Side-chain swaps in a minibinder against a PqqD family protein

The target was a PqqD family protein from Gammaproteobacteria.

Target sequence: MEHAHYFKRNAVYKAEGESISVVNVHENNTLTPLDPWMAMVVSLADGQHTIAQLIQHITALYPEGAPDNLVETIESVITRLIESEVIELTVRPSLLPYYLRMPMDEQDPKQATEMMIKDGFIQSELKQ

Starting minibinder sequence: SKSLLEKLIKIAIKILKFPLRFIKSKEDRIKIIEKYFEWKYNYNFSEEEKKKVIEKIEEYLKKQ

Co-folded model of the target and the binder:
């Protein structure tokens, strides 16, 4: 895994309630809860930071020393999030669209839906 | 803006609840939230805001 790559969200997430969840906007906003590791990585996946910066950030959460397997754990979490299309790696930083920038709870639903349709993230339900 | 900051603090505590449970020091707990806000919002807490963050961490952990 290239640690100089940036990581960004490709899925809407929701922070309201007991757990952090990915929102499937194609399936009536069904929620997939994330374990704490996945939730942390997804919440930090703004497209403005590298995997190296993520490793450094999480390492700093252990004032008495990080576990020996920390890097392997982070890489495993990222790999699983890539496989589920929740996160994507990029060679350059990128700006997230409105609906991916903040949790769904903090968004204007009409603005989010309009921008998702404009970007082709979801399809309009209009029929002729 | 003040109620938005409090909402964002509560969300951050929820996201980081697992590391917060393993860290006993108040100083280290506040550092976790400080680093998260710098990363996500490019925001640095004032000393008065740090006291409020500590209170909210303790409130959250008591209820869990």
């Amino acid at each position: 895994m290239e640690h100089a790559h940036y990581f960004k969200r490709n899925a809407v997430y929701k922070a309201e309630g007991e757990s952090i969840s990915v929102v499937n906007v194609h399936e009536n906003n069904t929620l997939t809860p994330l374990d704490p590791w996945m939730a942390m990585v997804v919440s930090l996946a703004d497209g403005q930071h590298t995997i190296a910066q993520l490793i450094q950030h999480i390492t700093a959460l252990y004032p008495e020393g990080a576990p020996d397997n920390l890097v392997e754990t982070i890489e495993s979490v990222i790999t699983r999030l890539i496989e589920s299309e929740v996160i994507e790696l990029t060679v350059r930083p990128s700006l997230l669209p409105y609906y991916l920038r903040m949790p769904m709870d903090e968004q204007d639903p009409k603005q989010a839906t309009e921008m998702m349709i404009k970007d082709g993230f979801i399809q309009s339900e209009l029929k002729q | 803006s003040k109620s938005l900051l409090e909402k964002l603090i509560k969300i951050a505590i929820k996201i980081l609840k697992f590391p917060l449970r393993f860290i006993k020091s108040k100083e280290d707990r506040i550092k976790i939230i400080e680093k998260y806000f710098e990363w996500k919002y490019n925001y640095n807490f004032s000393e008065e805001e740090k006291k409020k963050v500590i209170e909210k961490i303790e409130e959250y952990l008591k209820k869990q």

All structures and binding outcomes described here were computed, and none was measured.

1. I11W reduced predicted binding relative to the starting design. I11, in the binder's first helix, had rested against A15 in a target loop. With tryptophan there, the binder could not be placed reliably on the target, perhaps because the indole ring was too bulky to lie beside that loop. The starting sequence remained the working design.

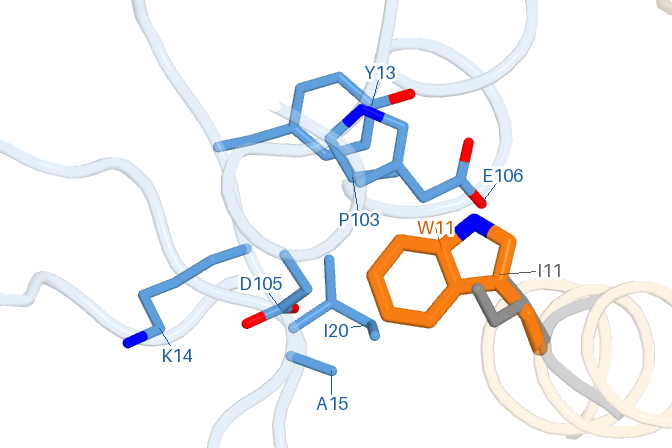
I11W near target A15, I20 and D105, with the old side chain in gray, the new one in orange and target residues in blue. Each close-up shows one of several predicted models, with close polar atoms joined by dashes; the discussion ignores those that don't recur across predictions.

2. With K35V, the modelled interaction got weaker, and the swap was dropped. K35, in the binder's second helix, had lain against target A60, whereas the variant had no dependable binding geometry. Valine is short, branches close to the backbone and suits helices less well, so lost reach or a less stable helix could have been responsible.

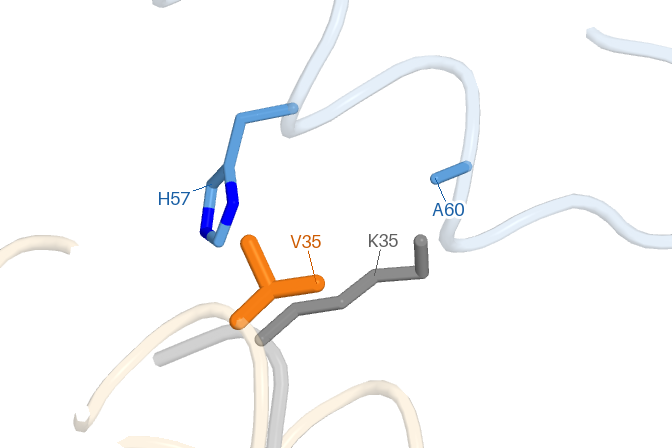
K35V beside target H57 and A60.

3. The modelled interface deteriorated with K14S. Binder K14 had hydrogen-bonded to the backbone of target A15 and G17, and without it the binder's position became uncertain. Serine can also donate a hydrogen bond, but it was probably too short to bridge this loop as lysine did. K14 was retained.

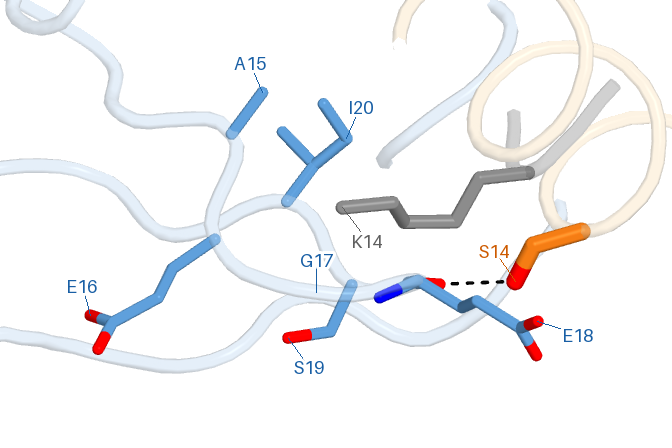
K14S and the target loop from A15 to I20.

4. I23L greatly reduced predicted binding and was discarded. I23, in the loop between the binder's first two helices, had contacted target P63. Leucine differs only in where it branches, yet no reliable complex emerged. The old contact did not explain so large an effect.

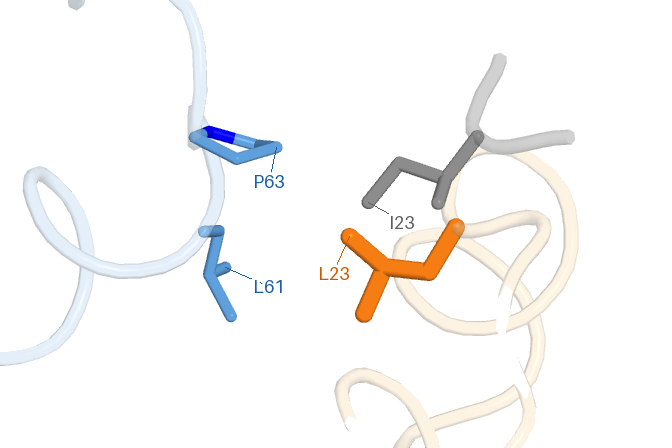
I23L next to target L61 and P63.

5. F18I+S25K+D28S improved predicted binding. Binder I18 kept the contact that phenylalanine had made with target P36. Binder S25 had lacked a steady partner, but K25 formed a salt bridge with target E64, while S28 only grazed target P63, against which D28 had rested. Elsewhere, binder K7 gained a salt bridge with target E16, and binder K17 reached target P36. Adding a positive charge and removing a negative one plausibly suited the region around E64, although no swap was isolated. This variant became the working design.

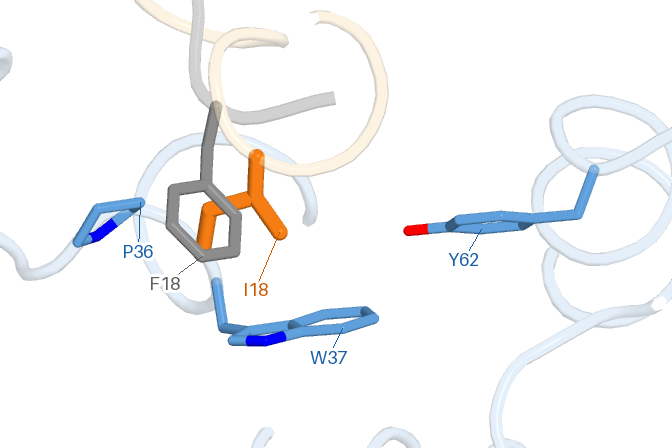
F18I with target P36, W37 and Y62.

6. The modelled interaction became much weaker with I11M+K17T+W39Y, and none of these swaps was kept. Binder I11 had touched target A15, and K17 had touched target P36. W39, in the binder's second helix, had nestled among target F7, L44, H49, Q53, L54 and H57 and hydrogen-bonded to the L44 backbone. The variant had no trustworthy placement. Losing tryptophan seemed the likeliest cause, but this variant could not separate the swaps.

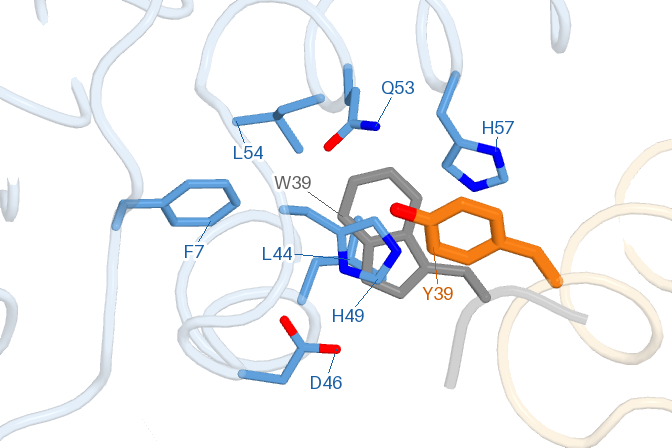
W39Y among target F7, L44, H49, Q53, L54 and H57.

7. W39Y alone sharply reduced predicted binding. The binder again lacked a well-defined position, so this swap was enough for a large loss without the other two. Tyrosine is aromatic, but it probably could neither fill the site between target F7, L44 and H57 as the larger indole had, nor offer a donor to the L44 backbone from the same position. The working design kept W39.

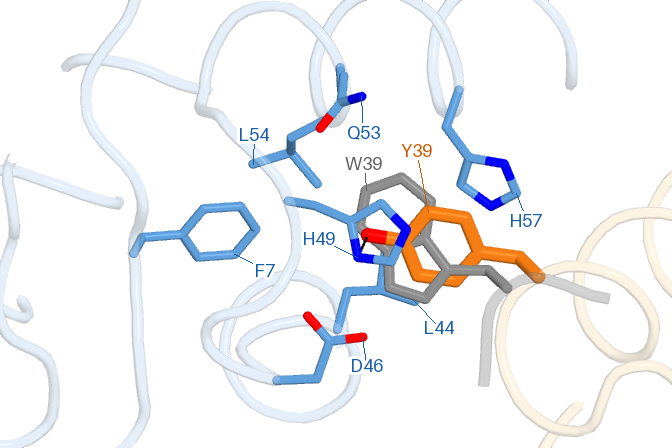
W39Y with target F7, L44, D46, H49 and H57 around it.

8. K35I+W39S made the modelled interface deteriorate severely and was set aside. In the working design, binder K35 had leaned on target L61 while W39 occupied the site around target L44. No credible arrangement was found for the variant. Serine would have left most of the tryptophan's space empty, a likely explanation, though isoleucine at position 35 may have added to the loss.

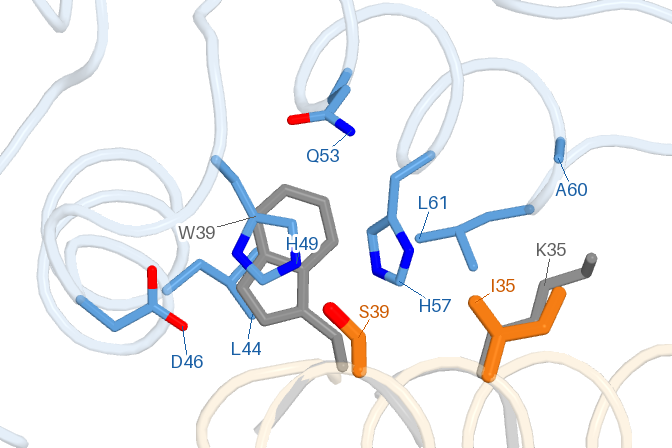
K35I+W39S, laid onto the earlier design's pose, near target L44, H49, H57, A60 and L61.

9. Predicted binding was much reduced by K7H+K14H+S28W. Binder K7 had formed a salt bridge with target E16, and binder K14 had bonded to the backbone of target A15 and G17 while touching I20. Binder S28 had only brushed target P63. The variant could not be docked with confidence. Histidine is shorter than lysine and mostly neutral, and tryptophan may have crowded P63, but their separate effects were unknown. All three swaps were dropped.

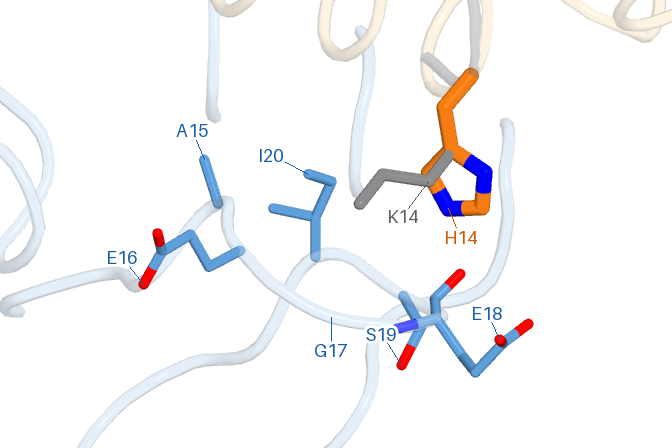
K14H, overlaid on the earlier design's pose, beside target A15, E16, G17 and I20.

10. With I15M, the modelled interaction got far weaker. I15, in the binder's first helix, had fitted against target I20, M40 and S43, and the methionine variant had no settled placement. Both residues are hydrophobic, which suggested that this patch depended on the compact, branched shape of isoleucine. I15 stayed.

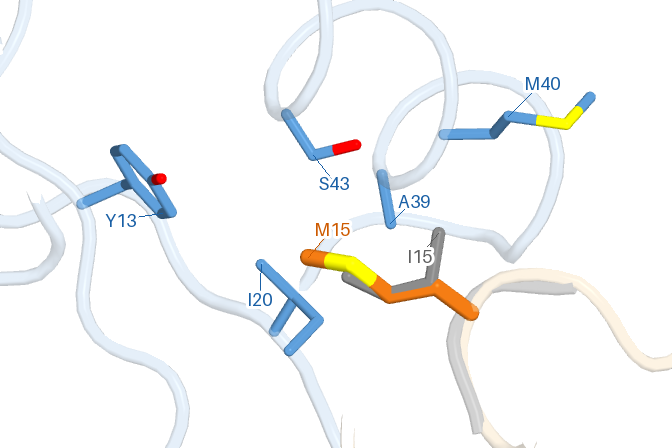
I15M amid target Y13, I20, A39, M40 and S43.

11. I23N greatly improved predicted binding. In the working design, binder I23 had lain against target Y62. Asparagine instead hydrogen-bonded to the backbone of target L61 and E64 and sat against E64. The backbone of binder K24 and K25 also gained hydrogen bonds to E64, and binder F22 met target P67. The small amide apparently suited the exposed backbone here, supplying bonds that neither isoleucine nor leucine could and helping the neighboring loop residues engage. The swap was carried forward.

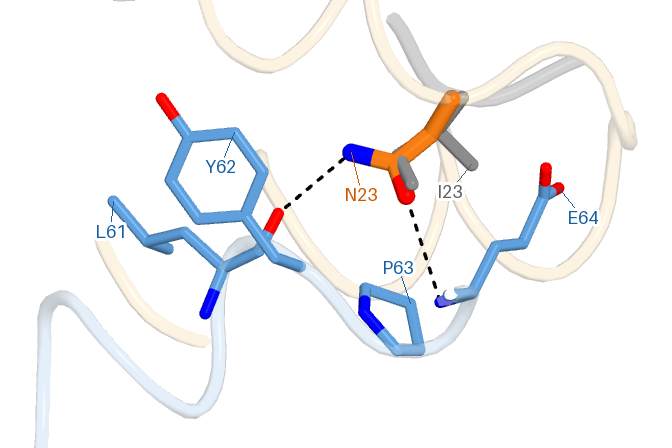
I23N alongside target L61, Y62, P63 and E64.

12. The modelled interface deteriorated badly with N23I+K25S+S28E. Binder N23, K25 and S28 had all hydrogen-bonded with target E64. Afterwards, I23 and E28 merely rested against target P63, and S25 had no consistent partner. Binder K7, K17 and F22 lost their respective interactions with target E16, P36 and P67, although binder W39 gained a hydrogen bond to target H49. Undoing I23N probably accounted for much of the loss, and a more negative charge near E64 may have contributed. The variant was rejected.

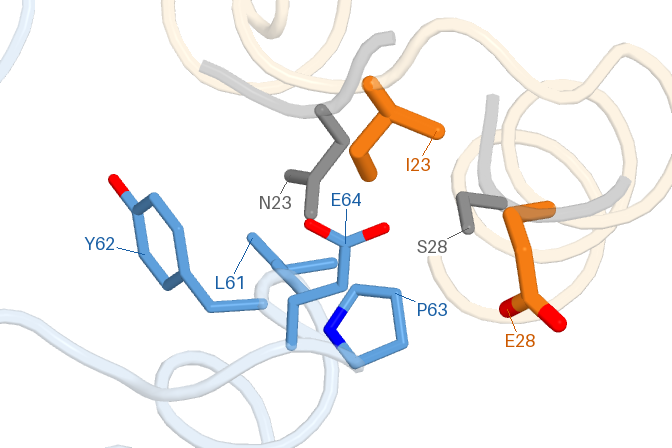
N23I+S28E facing target L61, Y62, P63 and E64.

13. I32V made the modelled interaction stronger and entered the working design. In the binder's second helix, valine contacted target L61 just as isoleucine had, while binder N23 lost its hydrogen bond to the backbone of target E64. A smaller hydrophobic side chain may have fitted more comfortably, but the contacts did not explain the gain.

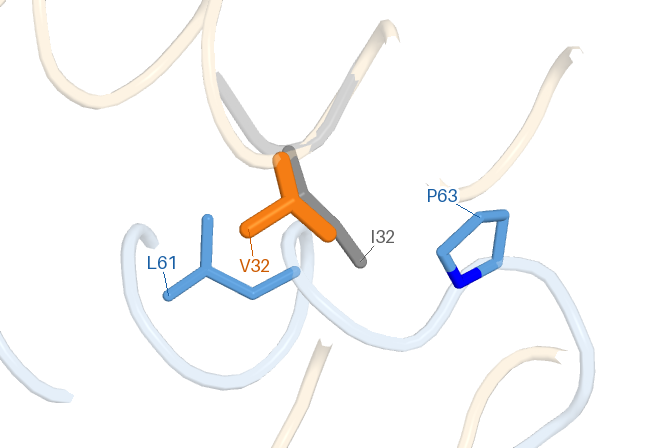
I32V near target L61 and P63.

14. I18L+W39S reduced predicted binding by a wide margin and was not adopted. Binder I18 had contacted target P36 and W37, and binder W39 had still filled its site and bonded to the target L44 backbone. The variant's binding geometry was unresolved. This matched the earlier replacements of W39, leaving the effect of I18L unknown.

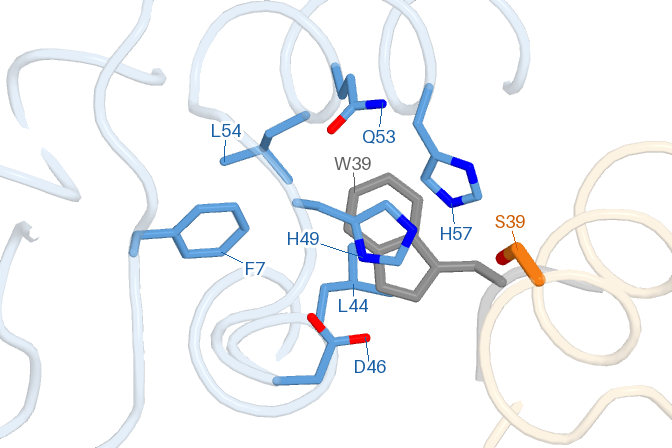
W39S, superimposed on the earlier design's pose, with target F7, L44, H49 and H57.

15. F22E left predicted binding essentially unchanged. F22, at the end of the binder's first helix, had touched target Y62 and P67, and glutamate kept only the Y62 contact. Neither the aromatic ring nor the P67 contact therefore seemed essential. The working design retained F22.

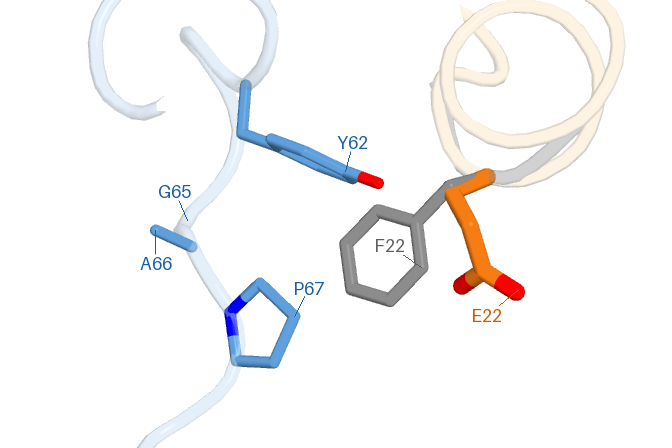
F22E beside target Y62, G65, A66 and P67.

16. W39T weakened the modelled interaction greatly. Of the target residues that had surrounded tryptophan, threonine reached only H57, with which it formed a hydrogen bond. Binder K7 lost its salt bridge with target E16, and binder K14 lost its bond to the target A15 backbone. New contacts from binder K14, K31 and Y36 to target E18, P63 and S43, respectively, did not compensate. A small polar residue apparently could not replace the broad indole surface, and W39 was kept.

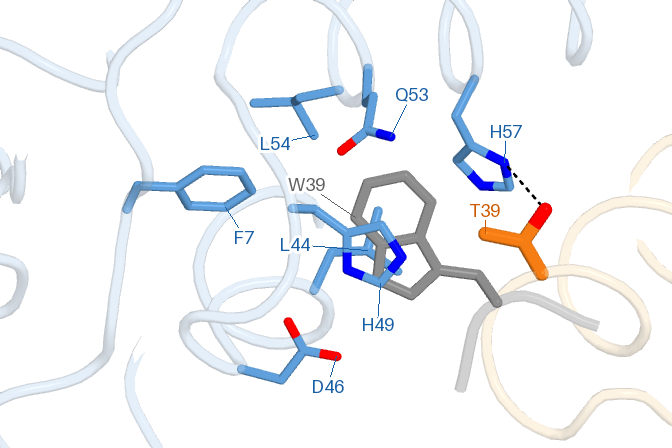
W39T among target F7, L44, H49, Q53, L54 and H57.

17. With F22S+Y36A, the modelled interface deteriorated steeply. Binder F22 had lain against target Y62 and P67, and binder Y36 against target S43 and L44. The variant could not be positioned reliably and was discarded. The tolerance of F22E pointed tentatively toward Y36A, but serine need not behave like glutamate, and shrinking both side chains together may have mattered.

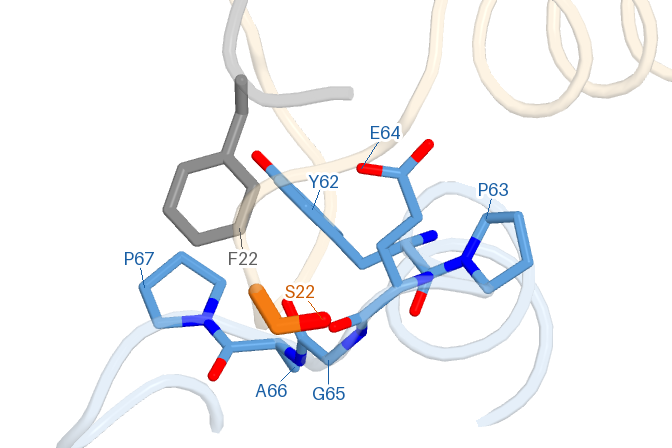
F22S, laid onto the earlier design's pose, along the target loop from Y62 to P67.

18. L8R+Y36D improved predicted binding, and both swaps were kept. L8, in the binder's first helix, had scarcely reached target E106, whereas arginine lay against it and formed a salt bridge. Binder D36 only skimmed target L44 and H57, giving up the tyrosine's fuller contact with S43 and L44. Binder L4 also met E106, binder K7 traded target E16 for a hydrogen bond to the target D105 backbone, and binder I18 lost target W37. Pairing arginine with this acidic patch plausibly drove the gain, but neither swap was tried alone.

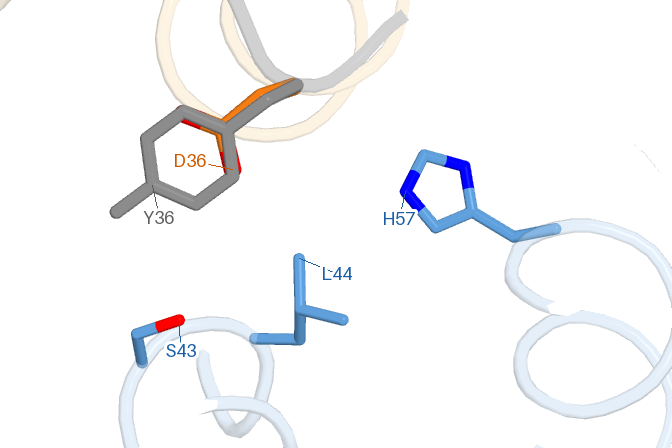
Y36D with target S43, L44 and H57.

Variant 18 was the best design overall, carrying L8R+F18I+I23N+S25K+D28S+I32V+Y36D. Its predicted binding was greatly improved over the start, and its interface was modelled with confidence.

Final sequence: SKSLLEKRIKIAIKILKIPLRFNKKKESRIKVIEKDFEWKYNYNFSEEEKKKVIEKIEEYLKKQ

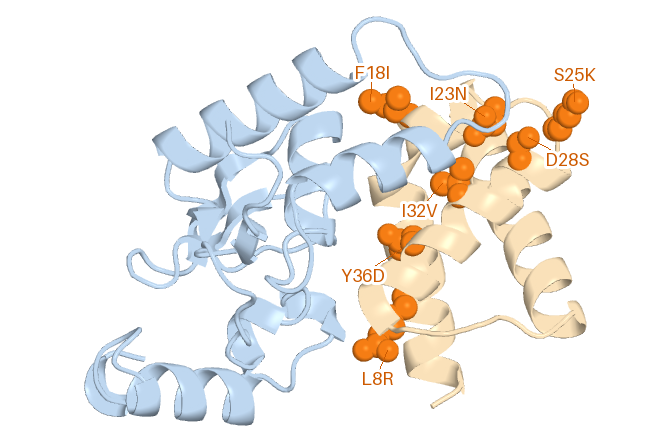
The whole final complex, with the target in pale blue, the binder in pale orange and side chains that differ from the start as orange spheres.

Above all, the predictions favor tryptophan at binder position 39, filling the site lined by target F7, L44, H49, Q53, L54 and H57 and bonding to the L44 backbone. Along the binder's first helix, they favor isoleucine at 11 against target A15, isoleucine at 15 against target I20, M40 and S43, and lysine at 14 to reach the backbone of target A15 and G17.

Around target L61 to E64, the predictions favor a polar binder loop. Asparagine at 23 has the clearest support, while K25 and S28 were tested only in combinations. Nearby, valine at 32 and lysine at 35 suit the surface of target A60 and L61. Arginine at 8 appears to complement target E106, though that evidence also comes from a combination. Binder position 22 tolerates glutamate, and 36 need not be aromatic, at least alongside R8.

The predictions argue against replacing binder W39, even with tyrosine, putting a bulky ring at 11, shortening K14 or K35, or returning to a hydrophobic residue at 23. Even mild-looking swaps such as I15M and I23L carried large predicted costs, so side-chain shape appears to matter here as well as chemical class.